Fitting an antibody to a peptidase inhibitor I78 family protein

How does an antibody grip a surface that water already suits well? Our site, on a peptidase inhibitor I78 family protein, was largely a loop rich in charged and polar side chains, with a few hydrophobic ones among them. Covering a polar group strips away its water, and a binder has to repay that cost.

Here is the target: MAGSDMPESSMPGSDVDESDMSMGEEAAADEAAAGCQAAADALGVWIGKSYEEAKGDIEAGEGVAMIRVIRPDQAVTQDFRPDRLNVELDAEDNVTRIYCG

And here is the starting antibody Fv: VH: EVQLLESGGGLEQPGGSLRLSCVVSGFTISELNFNWVRQAPGKGLEWVAIIIYEGGRKYHADSVKGRFTISRDDSKNTLFLQMNNLRAEDTAVYYCTTKVRYQGEPEISFWGQGTLVTVSS VL: DIVMTQSPLSLPVSPGEPASISCRSTQSLLYGGQNYLDWYLQKPGQSPQLLIYLASKRASGVPDRFSGSGSGTYFTLKISRVEAEDFGVYYCVQMFHDPTTFGQGTKLEIK

This is the structural model for those sequences.
Amino acid sequence: MAGSDMPESSMPGSDVDESDMSMGEEAAADEAAAGCQAAADALGVWIGKSYEEAKGDIEAGEGVAMIRVIRPDQAVTQDFRPDRLNVELDAEDNVTRIYCG
Amino acid sequence: EVQLLESGGGLEQPGGSLRLSCVVSGFTISELNFNWVRQAPGKGLEWVAIIIYEGGRKYHADSVKGRFTISRDDSKNTLFLQMNNLRAEDTAVYYCTTKVRYQGEPEISFWGQGTLVTVSS
Amino acid sequence: DIVMTQSPLSLPVSPGEPASISCRSTQSLLYGGQNYLDWYLQKPGQSPQLLIYLASKRASGVPDRFSGSGSGTYFTLKISRVEAEDFGVYYCVQMFHDPTTFGQGTKLEIK
Repeated sequence: MAGSDMPESSMPGSDVDESDMSMGEEAAADEAAAGCQAAADALGVWIGKSYEEAKGDIEAGEGVAMIRVIRPDQAVTQDFRPDRLNVELDAEDNVTRIYCG
Repeated sequence: EVQLLESGGGLEQPGGSLRLSCVVSGFTISELNFNWVRQAPGKGLEWVAIIIYEGGRKYHADSVKGRFTISRDDSKNTLFLQMNNLRAEDTAVYYCTTKVRYQGEPEISFWGQGTLVTVSS
Repeated sequence: DIVMTQSPLSLPVSPGEPASISCRSTQSLLYGGQNYLDWYLQKPGQSPQLLIYLASKRASGVPDRFSGSGSGTYFTLKISRVEAEDFGVYYCVQMFHDPTTFGQGTKLEIK
């Protein structure tokens, strides 16, 4: 079971439930998604290239709350986070895909 | 091979407390989300709580909010459910579970075998 | 909360026959071209296991006699030929809206 991917970011203290998220938190999630998408678009030039070479630019990306690097043998949670930048690598550590989610 | 093993269930009085553990082997939990799901005897499944690896964010079902707390200790590869102020309606088998994907492969779920919590006067 | 309603709640079937189970949600589960609806199977005496994810994709190790379909608020799980190991309780689950909610379960049982 994945948890909710919609309006999760909001409660003070970070560990509290977010069951009452609505208007302001949706707008913040939309802004975070737009920021992540802009970063993913800008970083598309690194697709096909070494992650080691791209790492500095990827980590400096604006508008992303989290970066998840995904290697071929790595299990990951299949949830959706609009502000998470995903960087998929092949077995040679070259970047194959960059996307938000 | 991946295994999730719940423990800590048992008989408790209303108002009492229990702490459930879920020991994970076969992979590292630090970058995965985990859920607690419960099943009252003869009933369907009910989601209880999730812990999300990014930032350690936690969400709980309304029925347990303020009484139960999900947590994790990554150094022990273990999830917890602290259960306070127990009620009779909390009687259930409690499962820990995760749903994951390996790159290029279909999703798969892992579940423990469950631990029984009985709340009775 | 989103209510997930399954039908039927009990489905007697003989091995070799087809089976079909429906699930309706009170809100759309469609986002970004994907339907965030899972199906789980709980066999007698066992923990639940993922069967179908994203409405129509088979989980790892799930045979192709299982298929899922549907979009938005209405979804169907089909078994083309029921095998002995398929008996148990089937649940639909949505995890897209808070909180995660399960259908009531459909018990597939020997006729």

Every structure and every effect on binding here was computed, and none was measured. I will mark antibody residues HC or LC, for heavy or light chain, and number each chain sequentially rather than by an antibody convention. Each round made a replacement in the best design so far.

Round 1. Following HC N35D, the antibody was predicted to bind about as strongly as before. Neither the asparagine nor the aspartate at this CDR-H1 position kept up a contact with the target, so the new charge apparently had little to act on. We stayed with the starting design.

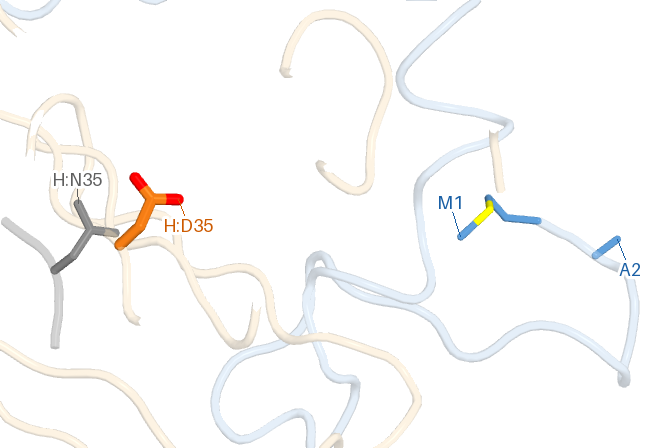
HC N35D is shown with the old side chain in gray, the new one in orange, and target Met1 and Ala2 in blue. Here and below, any dashes link polar atoms that lie close in one sampled model; the discussion ignores those that don't recur across predictions.

Round 2. For HC Y102R, the binding prediction was essentially unchanged. In CDR-H3, the tyrosine had rested against target Asp73, Gln74 and Ala75. Arginine still lay against Asp73 and Ala75 and hydrogen-bonded to the Asp73 backbone, but HC Gln103 lost its bond to the backbone of target Arg71. Gains and losses may have cancelled, and tyrosine stayed.

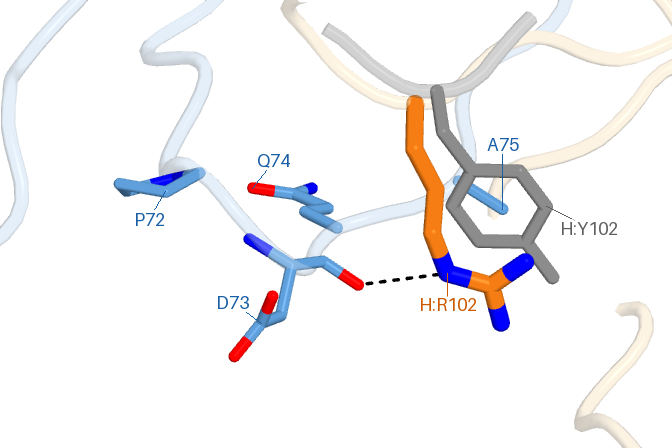
HC Y102R is shown with target Pro72, Asp73, Gln74 and Ala75.

Round 3. Adding HC R57Y was expected to make little difference to binding. This CDR-H2 arginine had formed a salt bridge with target Glu8 while sitting near the like charge of target Arg81. Tyrosine found no lasting partner. Removing an attraction together with a repulsion plausibly came out even, and the replacement was not kept.

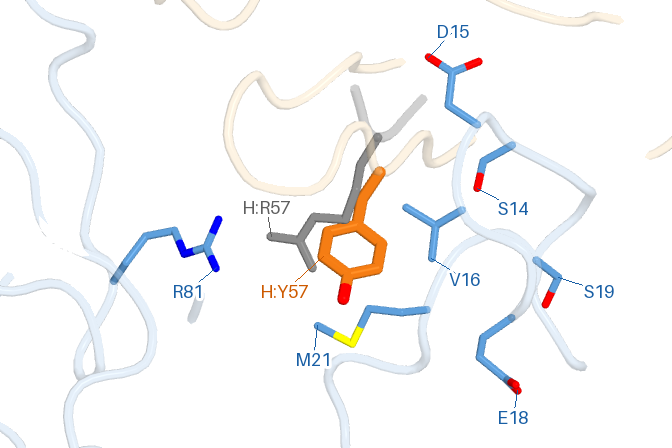
HC R57Y appears with target residues including Asp15, Glu18 and Arg81.

Round 4. Taken on its own, LC Y31F appeared neutral for modelled binding. Either ring at this CDR-L1 position lay against target Phe80, suggesting that the hydroxyl contributed little. The pose moved and LC Asp98 met target Pro7, but the starting design remained the best design so far.

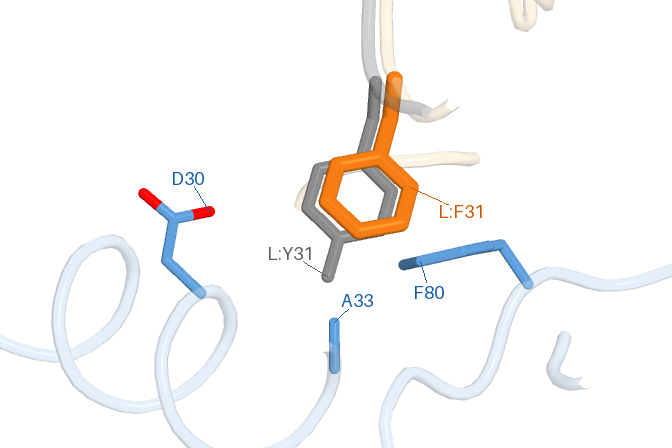
LC Y31F is shown with target Asp30, Ala33 and Phe80, the old binder superimposed on the new pose.

Round 5. With HC Q103L, the antibody was predicted to outperform the best design so far. The CDR-H3 glutamine had hydrogen-bonded to the backbone of target Arg71 and Leu89 and leaned on Pro72 and Glu88. Leucine gave up those bonds, kept the packing and reached target Ile70, while HC Leu32 gained contact with target Thr77. Why might that trade pay? Hydrogen bonds at an interface often merely replace bonds to water, whereas covering isoleucine and proline buries hydrophobic surface. We carried the leucine forward.

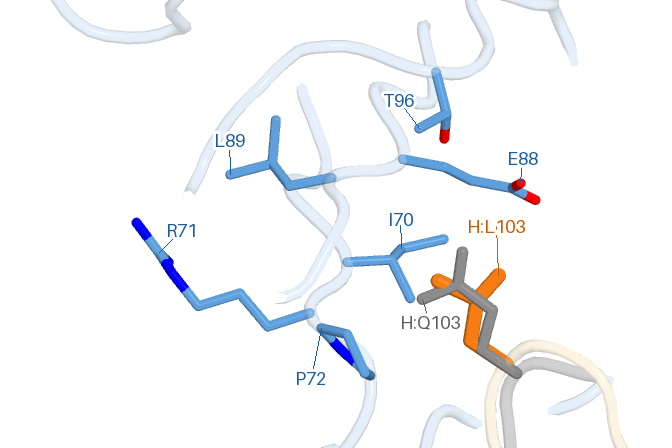
HC Q103L is shown with target Ile70, Arg71, Pro72, Glu88 and Leu89.

Round 6. With HC L103W at the same position, predicted affinity decreased. Tryptophan touched and hydrogen-bonded to target Glu88, but lost leucine's contacts with Ile70 and Pro72. HC Tyr102 also came away from target Asp73, although HC Glu107 gained a hydrogen bond to target Gln78. The bulky ring probably fitted this small hydrophobic patch less well, and leucine stayed.

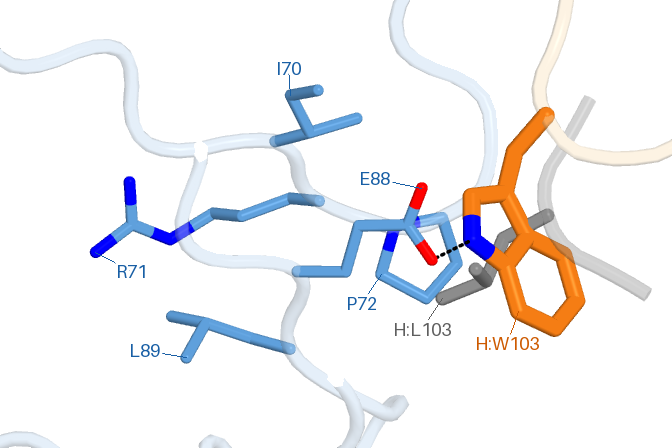
HC L103W appears with target Ile70, Arg71, Pro72, Glu88 and Leu89.

Round 7. Following HC L32P, the antibody was predicted to bind more weakly. Leucine in CDR-H1 had nestled against target Val76 and Thr77, whereas proline only grazed Ala75 and Thr77. A backbone hydrogen bond between HC Lys99 and target Gln78 also disappeared. Proline's short reach and constrained backbone may both have contributed, and we retained leucine.

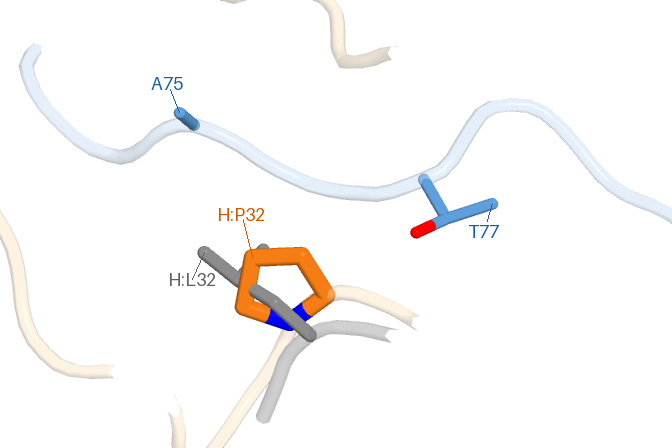
HC L32P is shown with target Ala75 and Thr77, the old binder superimposed on the new pose.

Round 8. For HC N33H, the prediction was weaker binding than for the best design so far. The CDR-H1 asparagine had sat against target Thr77, with a backbone hydrogen bond there and a hydrogen bond to target Asp79. Histidine preserved all this and added packing against Asp79, while HC Glu107 gained a bond to target Gln78. These contacts did not explain the decline. Asparagine stayed.

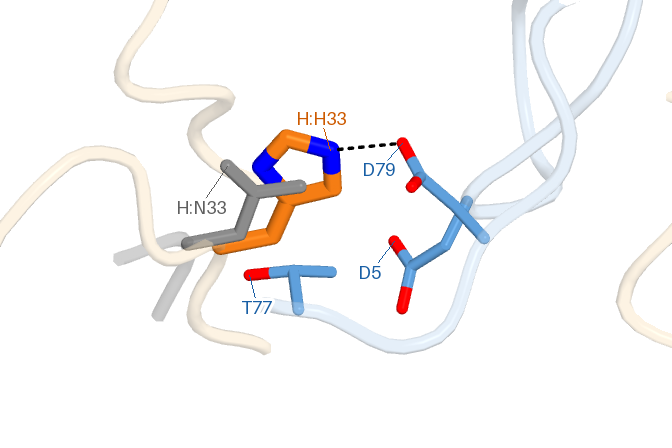
HC N33H is shown with target Asp5, Thr77 and Asp79.

Round 9. Adding LC D98A was expected to leave binding much the same. The CDR-L3 aspartate had only brushed target Ser19, and alanine had no consistent contact, so there was probably little to lose. Elsewhere, HC Lys65 met target Asp17, and HC Lys99 lost its backbone bond to target Gln78. The replacement was set aside.

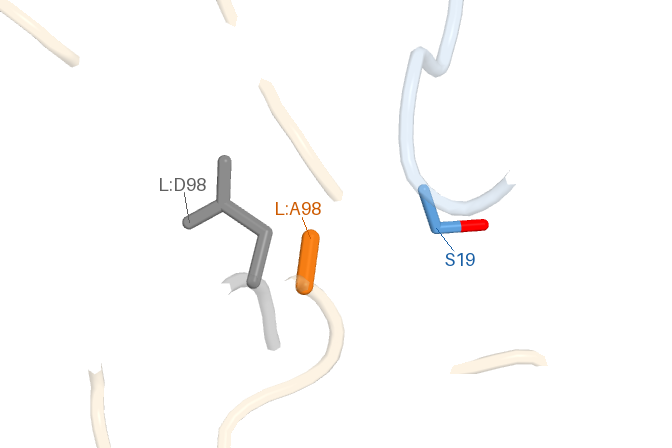
LC D98A appears with target Ser19.

Round 10. By itself, LC Y31K looked neutral for predicted binding. Lysine lay against target Phe80, as tyrosine and phenylalanine had. Lysine carries its charge at the end of a hydrocarbon chain, and that chain may have stood in for the ring. We kept tyrosine.

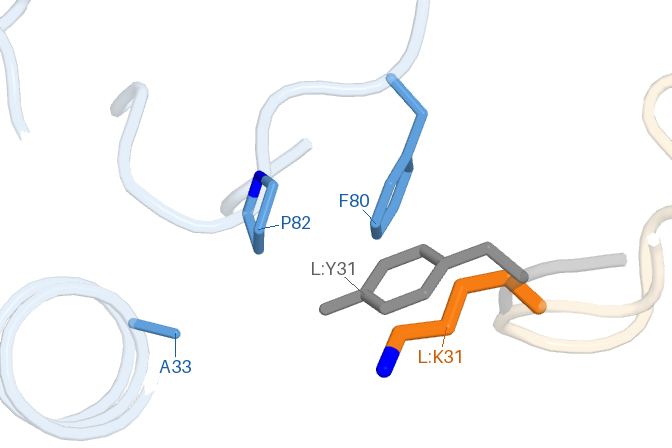
LC Y31K is shown with target Ala33, Phe80 and Pro82.

Round 11. With LC M95F, the antibody outperformed the best design so far in the prediction. By this stage the CDR-L3 methionine had no stable contact, whereas phenylalanine settled against target Asp79. As the pose adjusted, HC Lys99 packed against target Gln78 and HC Glu107 hydrogen-bonded to it. There were apparent costs too: HC Glu54 lost its salt bridge to target Arg81, HC Leu32 and HC Tyr59 lost some packing, and HC Arg101 approached the like charge of target Arg68. A broad, rigid ring may have seated the target loop well enough to outweigh these. Phenylalanine was carried forward.

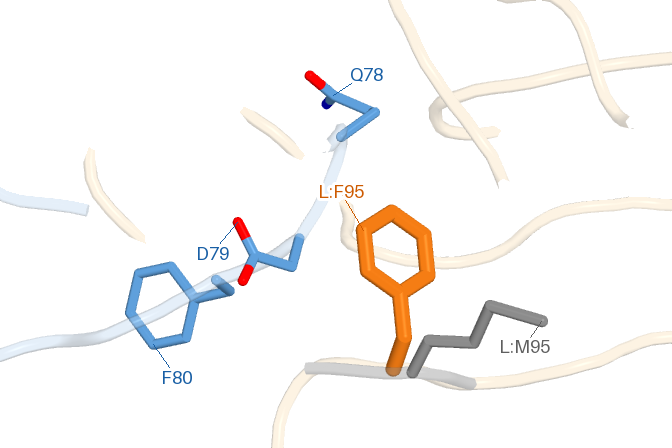
LC M95F is shown with target Gln78, Asp79 and Phe80, the old binder superimposed on the new pose.

Round 12. With HC Y53S, predicted affinity stayed about where it was. Neither tyrosine nor serine at this CDR-H2 position engaged the target consistently, which probably explains why so large a change in size mattered so little. It was not kept.

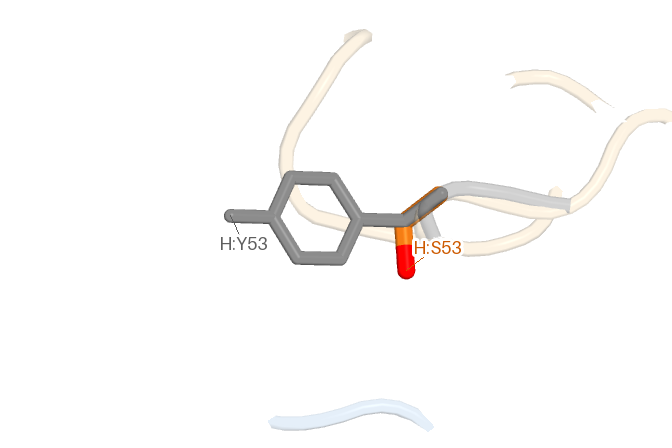
HC Y53S is shown with the old binder superimposed on the new pose and no target residue near enough to draw.

Round 13. Following HC Y102E, modelled binding was weaker. Tyrosine had spanned target Asp73, Gln74 and Ala75, but glutamate touched only Ala75. Recall that arginine, which kept contact with Asp73, had been tolerated here. Glutamate may have suffered both from covering less of the loop and from bringing a negative charge near that aspartate. Tyrosine stayed.

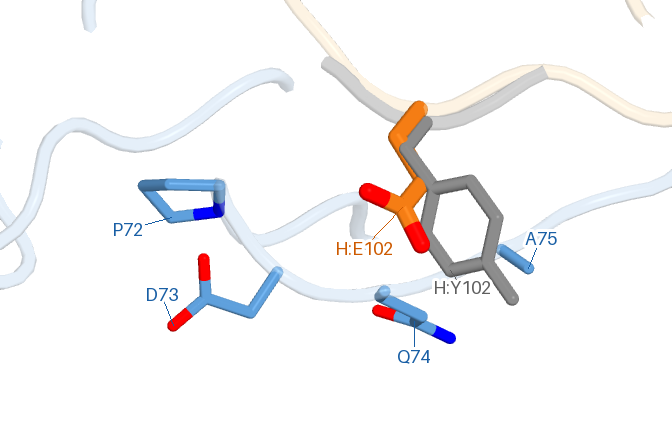
HC Y102E appears with target Pro72, Asp73, Gln74 and Ala75.

Round 14. For HC R101Y, the prediction was improved binding over the best design so far. This CDR-H3 arginine had looked well connected, with hydrogen bonds to target Gln78 and Tyr99 and a salt bridge to Glu88, but it also sat near target Arg68. Tyrosine gave up those bonds, preserved the backbone pairing with target Val76, and extended the packing from Gln78 alone to Val76 and Thr77 as well. HC Glu107 lost its hydrogen bond to target Gln78. Broader packing and relief from repulsion probably outweighed the polar losses, and we carried tyrosine forward.

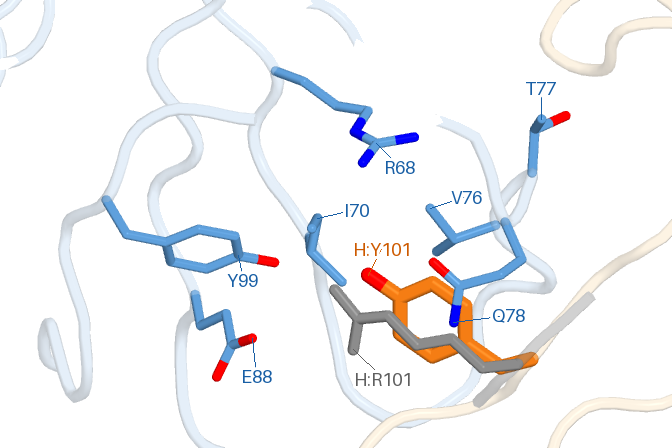
HC R101Y is shown with target Arg68, Val76, Thr77, Gln78, Glu88 and Tyr99.

Round 15. Adding LC F95L was expected to make binding weaker. Phenylalanine now rested on target Gln78 and Asp79, while leucine left both and touched target Met1. LC Asp98 lost its salt bridge to target Arg81, although HC Glu54 regained its own and HC Glu107 bonded to target Gln78 again. Since methionine had also fallen short of phenylalanine, hydrophobicity alone seemed insufficient here. The ring stayed.

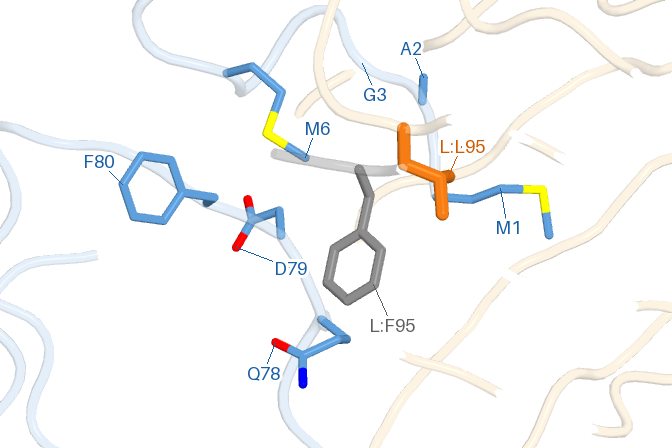
LC F95L appears with target residues including Met1, Gln78, Asp79 and Phe80.

Round 16. On its own, LC D98S appeared neutral for computed binding. The aspartate now had a salt bridge to target Arg81, and serine held no steady contact. However, HC Glu54 took over the pairing with Arg81, HC Phe27 met target Ala75, and HC Glu107 hydrogen-bonded to target Gln78. These gains may have offset the loss. We kept aspartate.

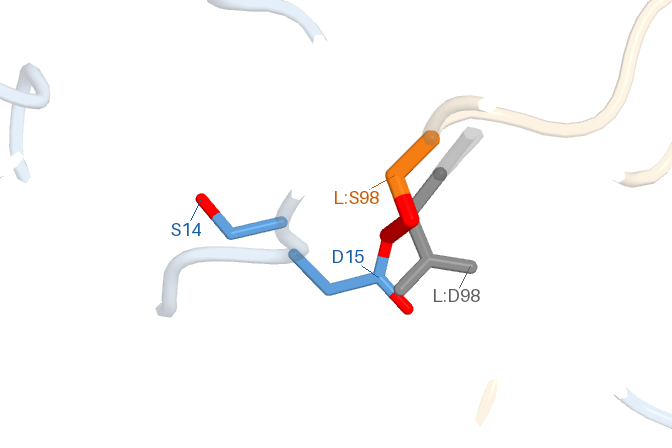
LC D98S is shown with target Ser14 and Asp15, the old binder superimposed on the new pose.

The best design overall therefore came from round 14, and carried HC R101Y/Q103L together with LC M95F.

Here is its sequence: VH: EVQLLESGGGLEQPGGSLRLSCVVSGFTISELNFNWVRQAPGKGLEWVAIIIYEGGRKYHADSVKGRFTISRDDSKNTLFLQMNNLRAEDTAVYYCTTKVYYLGEPEISFWGQGTLVTVSS VL: DIVMTQSPLSLPVSPGEPASISCRSTQSLLYGGQNYLDWYLQKPGQSPQLLIYLASKRASGVPDRFSGSGSGTYFTLKISRVEAEDFGVYYCVQFFHDPTTFGQGTKLEIK

Its predicted binding was far better than that of the starting design. The modelled interface was only moderately certain, though, and the pose moved in every round, so please take my chemical explanations as inferences.

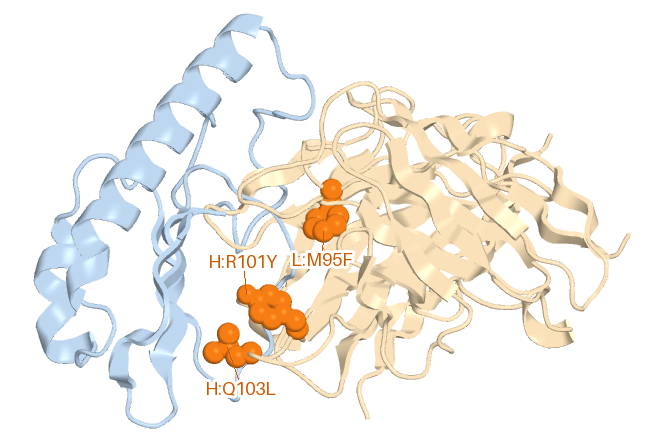
The whole final complex is shown with the target in pale blue, the binder in pale orange, and the side chains of HC R101Y/Q103L and LC M95F as orange spheres.

So what did this target want from a binder? The predictions favored close packing along its loop from Arg71 to Arg81, supported by backbone hydrogen bonds that joined HC Tyr101 to target Val76, HC Asn33 to Thr77, and HC Lys99 to Gln78. They favored a medium-sized aliphatic side chain at HC 103 against target Ile70 and Pro72, an uncharged aromatic at HC 101 along Val76 to Gln78, and a phenyl ring at LC 95 against Gln78 and Asp79. They also supported keeping HC Leu32 and HC Asn33, with a side chain at HC 102 that could reach target Asp73, as tyrosine and arginine did. LC 31 accepted either a ring or lysine against target Phe80, and the replacements tried at HC 35, HC 53, HC 57 and LC 98 mattered little.

The predictions argued against proline at HC 32, histidine at HC 33, glutamate at HC 102, tryptophan at HC 103 and leucine at LC 95. Even on this polar surface, they tended to favor a side chain that fitted snugly over one that offered extra hydrogen bonds or a salt bridge.